# A nanobody against a GIY-YIG domain protein

The target is a GIY-YIG domain-containing protein from an unclassified Candidatus Aminicenantes, possibly one domain of a longer chain. The site takes in its N-terminal strand and the neighboring loops and helices.

Target sequence: MKRISRPTNWVLVVELDDVVRRRDSAKPNLYVGLTIEAPVVRYERLKMGYGPAWLRGHLVRLRDDLVSGPFLSQEEARRELRMAIRCLRNEGYTINRDTRVWTVYVIELDPKGSKDPGKGYVYVGETSKAPEERFKEHIKGKRNKRGRLYSRSVRKHGRSLRLDLAPDIKYFDAASSKAAEKRWARKMRDEGYKVVGGH

Starting nanobody: QVQLQESGGGLVQAGGSLRLSCAASGSISLFFSVGWYRQAPGKQRELVAVIADGIPVYADSVKGRFTISRDNAKNTVYLQMDSLRPEDTAVYYCNAKDDLREIYDYWGQGTQVTVSS

Here is the predicted structure of the unmutated complex.
């Protein structure tokens, strides 16, 4: 019998200061989101600034009385998030949510683009868009706000999106997805791939 | 599969120190979280300290007294426990969490720490 085969997912609830005007003066502002970390660990990392930038300076306390989970399905956790938001709003709370989702993706590159492609030549990245959309942006040479390509290697040598080589997990903040991107790139290098990206 | 083995537990007088070690059979730099939880008799398992995405996180009850560290070359996580109190008496478990493999949660067998007054 498998004991735990997937990351646990939690509906995290954190009390905020008056960053926005309260709907009901007797009810504080709340941040409600998802996390794969234990809620207490996630809250401490948020206090250290490892989360959405707009939360910095506004965290009052973890509402462990309102936290729910763990959930073994990310789909179930997302449903429970929506239910929690609805219920808390009906009770008069002002809800501040971050519903963005990030994934780690892998693009196969033409091995002729590397002197030593190893087991395979790949690019590892992360995105809050559909990976297919981000891949098309790479191929079309879309530039970021600083005028830079997302990857010169993918622009020149990108062949295909490899869903089979990417982790099947969603992240709920950019810092977590960027950290996972680095770990996945490291894992692929350890397996013998030539890897571009992963910051 | 990754295996975790704790060592360094024992009996110590209040005010004393212990250093726990957790040896992993695989690369600990690939886990998004590695660290320590503890469970006293009749209580739920609770956070002590973890390194999450490279950032040390401590339970309030141990801040300033305990220090978590790791040696990636040795695949070992350490917990330096100073100024020990009788309330620190528990079984200490090494834990690693892997969001990128088939098994998310790895636990050691635990090591007993007993702090006498």

All structures and binding outcomes here come from computation, and none has been measured. Each chain is numbered sequentially, without an antibody numbering scheme. Every substitution is in the binder, and each step is built on and compared with the running best, initially the starting nanobody.

## The central loop and the N-terminal strand

Step 1, F32D in CDR1, is predicted to bind worse. The phenylalanine lies against the target's loop residues I36 and E37, whereas aspartate only grazes target R183. Losing the ring's cover over I36 and putting an acid near E37 are both plausible costs.

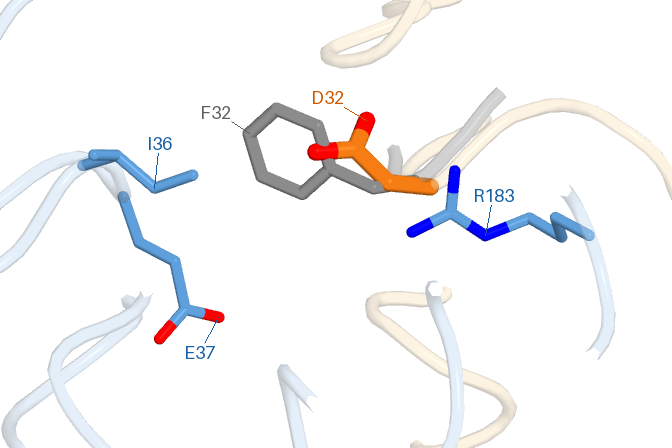
F32D near target I36, E37 and R183, with the old side chain gray, the new one orange and target residues blue, as in all close-ups. Here and below, any dashes link polar atoms that lie close in one sampled model; the description keeps to bonds found in a majority of the models.

Step 2, Y104K in CDR3, is computed to be favorable and becomes the running best. Tyrosine rests along target R6, P7 and T8 and hydrogen-bonds to the I36 backbone. Lysine gives this up and sits near the like charge of target R3, so its own contacts do not explain the gain. Shifts elsewhere may contribute, including a new hydrogen bond from binder D53 to target S176.

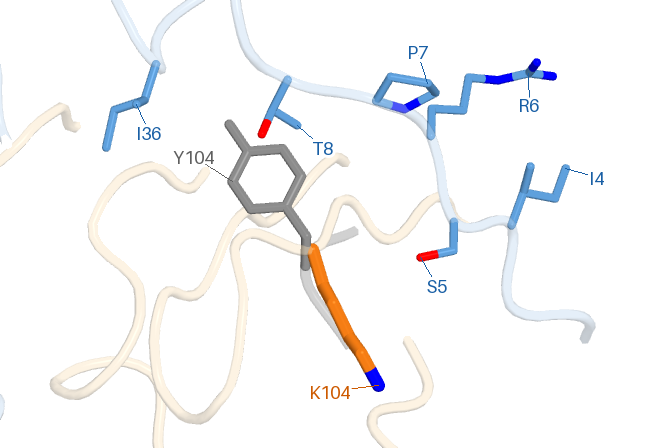
Y104K beside target S5, R6, P7, T8 and I36.

## The helices and the loops between them

Step 3, L30A/V57R/K104V, is predicted to bind far worse. The variant cannot be placed reliably, so only the old contacts offer clues. Binder L30 leans on target R183 and R186, and binder V57 on the helix bearing V41, E44 and R45. Trimming the first or crowding the second could hurt, but neither can be separated from the loss of the lysine.

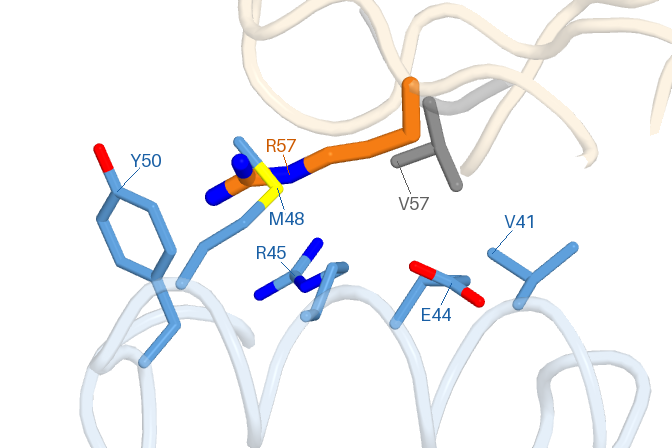
V57R, overlaid on the earlier design's pose, with target V41, E44, R45 and M48.

Step 4, D53G/E102G/I103V, is computed to be unfavorable. Glycine at 53 gives up salt bridges to target R45 and R183 and the hydrogen bond to S176. Valine at 103 still meets target T8 and I36 but falls short of I169, which binder E102 also brushes before its replacement. The lost charge pairs are a reasonable suspect, though the three effects are entangled.

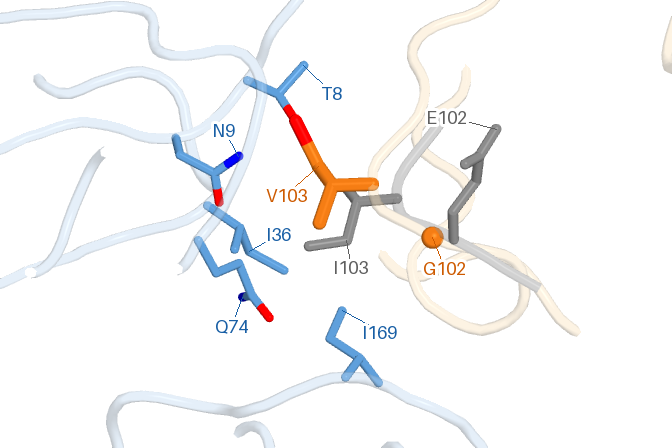
I103V and E102G near target T8, I36 and I169.

In step 5, L30G is predicted to bind worse. Leucine lies against target R183 and R186, while glycine makes only glancing contact with R183 and K187. These basic side chains have long nonpolar stems, which probably benefit from leucine's cover.

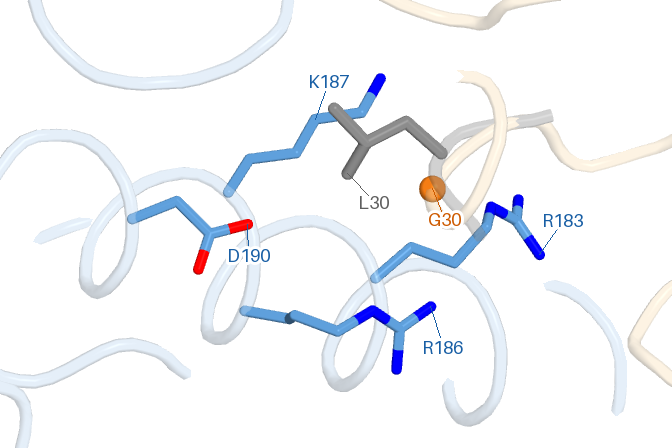
L30G beside target R183, R186 and K187.

Step 6, F32Y, leaves predicted binding about the same, and the running best stands. Tyrosine keeps the contact with target I36 and adds hydrogen bonds to T8 and the I36 backbone. Set beside step 1, this suggests that the ring is the useful part. The new bonds may only repay the cost of taking a hydroxyl out of water.

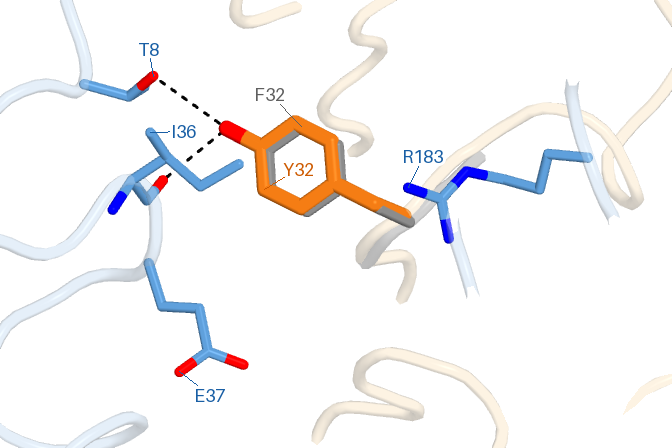
F32Y among target T8, I36, E37 and R183.

For step 7, D53R/D99A/R101L, the computed effect is strongly unfavorable, and no dependable binding arrangement emerges. In the running best, both aspartates pair with target R183, D53 also pairs with target R45, and D99 hydrogen-bonds to target Y171. Binder R101 only skims target I169. Removing both acids and adding a positive charge plausibly mismatches this basic patch.

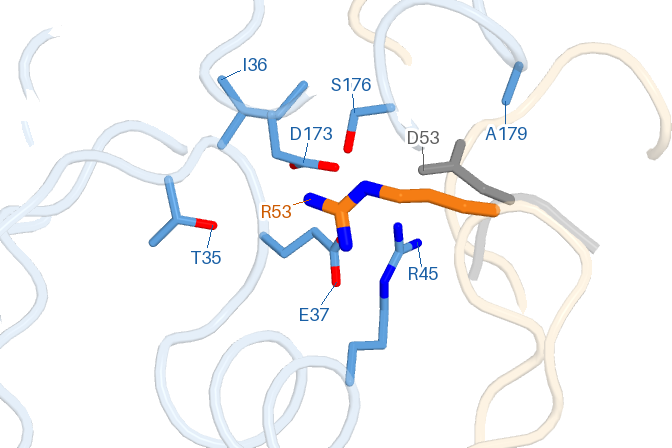
D53R, overlaid on the earlier design's pose, near target E37, R45, S176 and A179.

## Along CDR3, from the strand to R183

Step 8, Y58T/K104N/Y106D, is predicted to bind much worse. Threonine loses a faint contact with target E44, asparagine hydrogen-bonds to target S5, and aspartate replaces a ring lying against target R3 with a salt bridge. These new polar contacts look attractive and do not explain the result. Losses across the site, including binder L30's contact with target R183, may matter more.

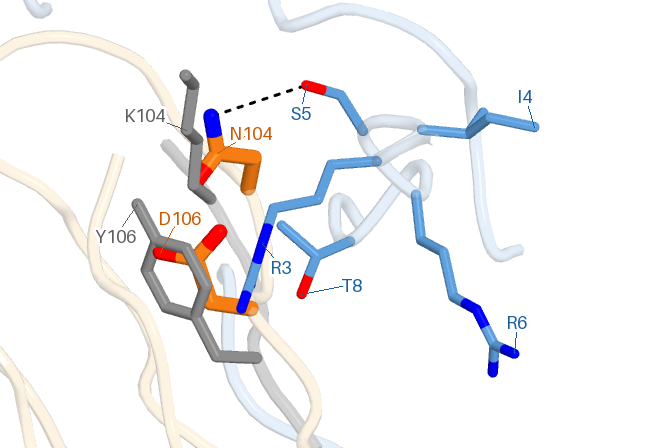
K104N and Y106D beside target R3, I4, S5 and R6.

Step 9, L30F/D99R/I103Y, is computed to be highly unfavorable, with no trustworthy model of the complex. Arginine replaces the acid that pairs with target R183, inviting repulsion. The two rings may also be too bulky where leucine meets target R183 and R186 and isoleucine meets T8, I36 and I169. None can be blamed individually.

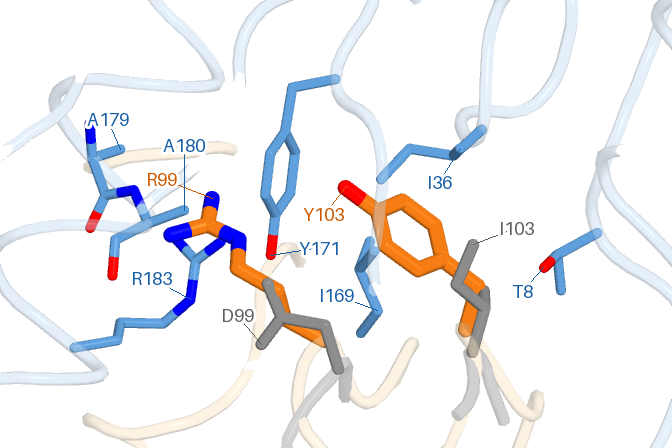
I103Y and D99R, overlaid on the earlier design's pose, with target T8, I36, Y171 and R183.

Step 10, D99Y alone, is predicted to bind far worse. Aspartate hydrogen-bonds to target Y171 and forms a salt bridge with R183. Tyrosine finds target I36 and keeps a backbone hydrogen bond to Y171, but the salt bridge disappears, as does binder F32's contact with I36. This position appears to need a small acid.

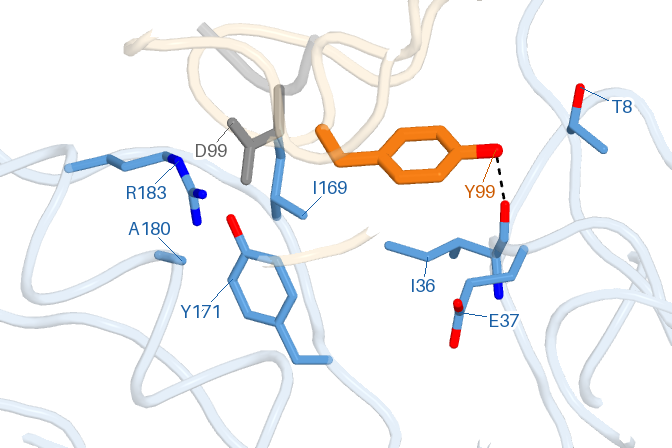
D99Y among target I36, Y171 and R183.

## Around M48, I36 and the strand

Step 11, V57I/K97L/K104R, is predicted to bind better, and all three substitutions enter the running best. Isoleucine keeps target E44 and R45 and trades V41 for M48. Leucine replaces a lysine with no lasting target contact and settles against target T8, I36 and E37. Arginine remains near target R3, but now lies along S5, R6 and P7 and hydrogen-bonds to both the side chain and backbone of S5.

Added nonpolar contact and a firmer hold on the strand are plausible explanations, though this step cannot divide the credit. The gain comes even as binder D53 loses its bonds to target S176 and R183.

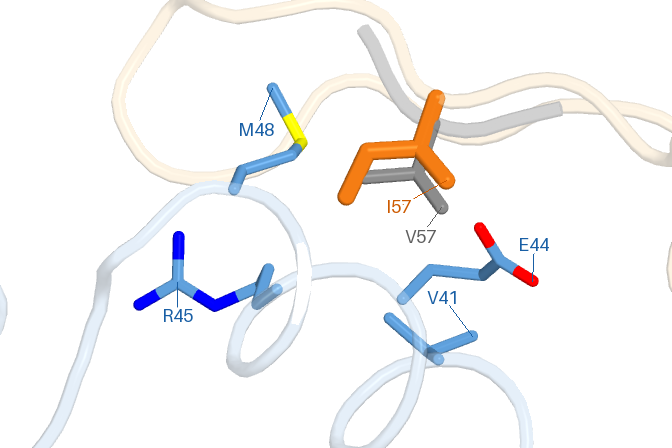
V57I against target V41, E44, R45 and M48.

## The basic helix and the strand

Step 12, L30I, is computed to be strongly unfavorable. Both residues make a backbone hydrogen bond to target R183, but only leucine nestles against R183 and K187. Binder F32 also loses target I36, Y171 and S176. Isoleucine branches closer to the backbone and may reposition CDR1, so shape seems to matter here as well as hydrophobicity.

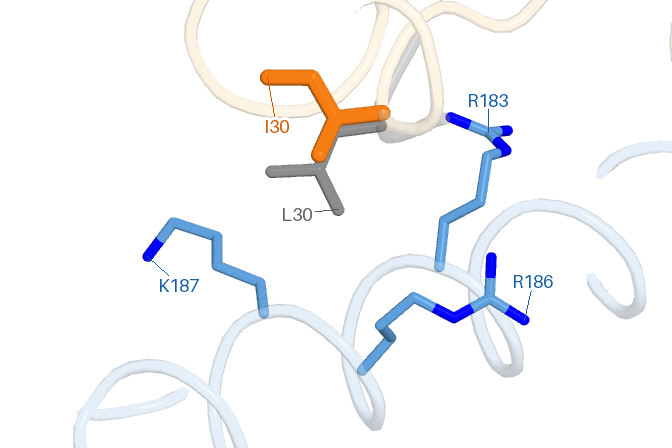
L30I beside target R183, R186 and K187.

With D99W/R104W/D105T, step 13 is predicted to bind far worse, and its placement on the target is uncertain. The tryptophans displace the acid serving target Y171 and R183 and the arginine bonded to S5. Threonine replaces a residue whose backbone pairs with target R6. Disturbing both sides of the site probably matters, though D99Y shows that losing the acid can be costly alone.

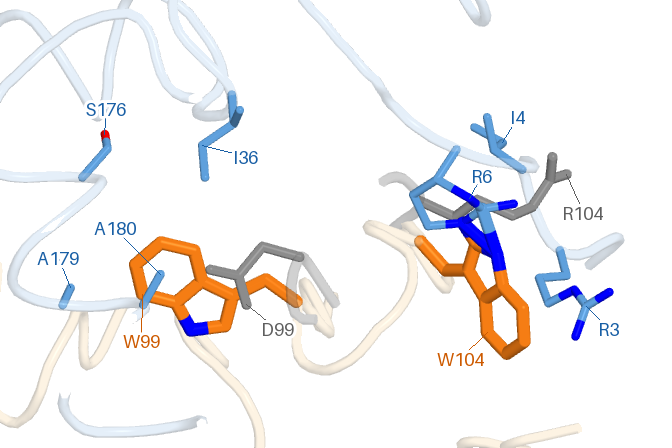
D99W and R104W near target R3, R6, I36 and A180.

Step 14, S29D/I55H/R104K, is computed to be roughly neutral and is not carried forward. Aspartate turns a hydrogen bond with target R186 into a salt bridge. Histidine hydrogen-bonds to target Y50, which isoleucine simply rests against, and reaches M48. Lysine still touches target S5 and R6 but loses the hydrogen bonds to S5. Gains and losses may cancel.

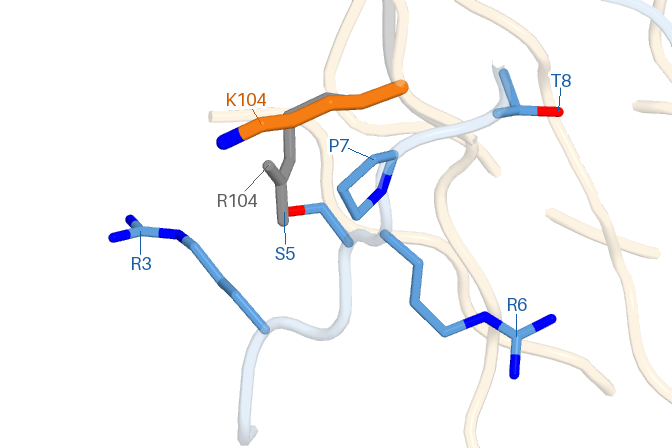
R104K along target S5, R6 and P7.

Step 15, F32Y/I55Q/D99N, is predicted to bind much worse. Tyrosine keeps target E37 but leaves I36, Y171 and S176 for A179 and a hydrogen bond to target R45. Glutamine adds a hydrogen bond to target Y50. Asparagine stays beside target Y171 but cannot form the salt bridge with R183. Since F32Y is neutral in an earlier background, the missing charge is a likely contributor, though it is not isolated.

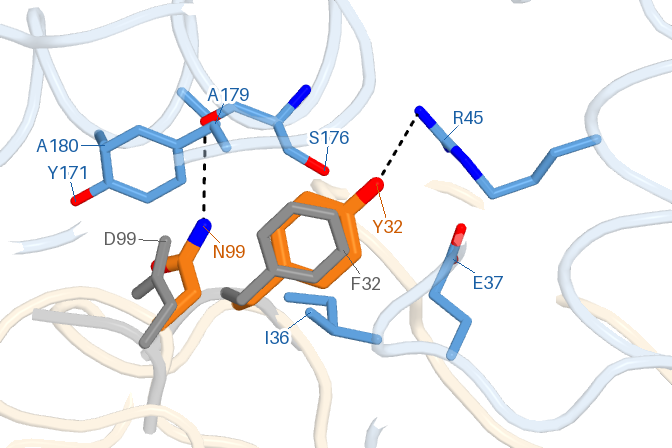
F32Y and D99N among target I36, E37, R45 and Y171.

Step 16, R104K alone, is computed to be unfavorable. Lysine touches only target S5, losing arginine's hydrogen bonds there and its contacts with R6 and P7. The charge is unchanged, so arginine's broad, hydrogen-bonding tip probably makes the difference. This also suggests that S29D and I55H together offset a loss in step 14.

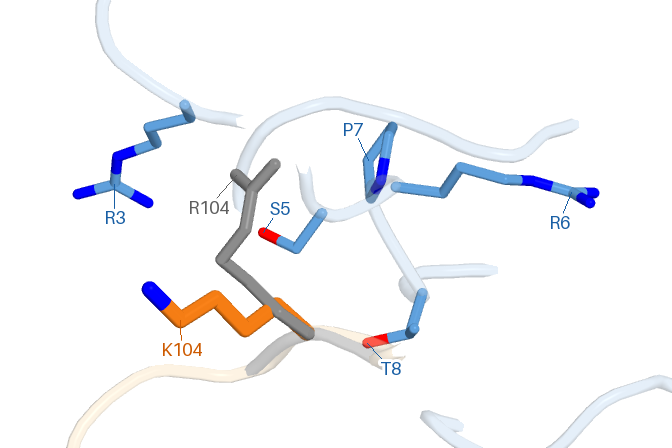
R104K beside target R3, S5, R6 and P7.

## What this target wants from a binder

The overall best is the design from step 11, carrying V57I/K97L/Y104R relative to the start. It is predicted to bind far better than the starting nanobody, and its modelled interface is confident.

Final nanobody: QVQLQESGGGLVQAGGSLRLSCAASGSISLFFSVGWYRQAPGKQRELVAVIADGIPIYADSVKGRFTISRDNAKNTVYLQMDSLRPEDTAVYYCNALDDLREIRDYWGQGTQVTVSS

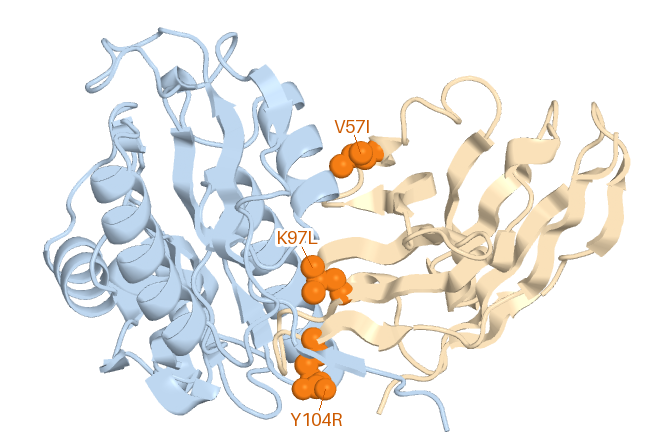
The whole final complex, with the target pale blue, the binder pale orange and side chains that differ from the start as orange spheres.

The predictions favor a small acid at binder position 99, paired with target R183 and Y171. They favor leucine at 30, against the stems of target R183 and K187, and an aromatic ring at 32, over target I36 and E37. At 104 they prefer arginine, which hydrogen-bonds to target S5 while binder D105 and W107 pair with the backbone at target R6 and I4.

Medium-sized nonpolar side chains fill out the modelled interface: binder I57 against the helix bearing target M48, and L97 and I103 around target T8 and I36. Support for these is less direct, because they are only changed in combinations.

The predictions argue against replacing D99, shrinking or rebranching L30, putting an acid at 32, or exchanging R104 for lysine alone. Extra hydrogen bonds and salt bridges do not reliably improve predicted binding, so each is best judged together with the contacts it displaces.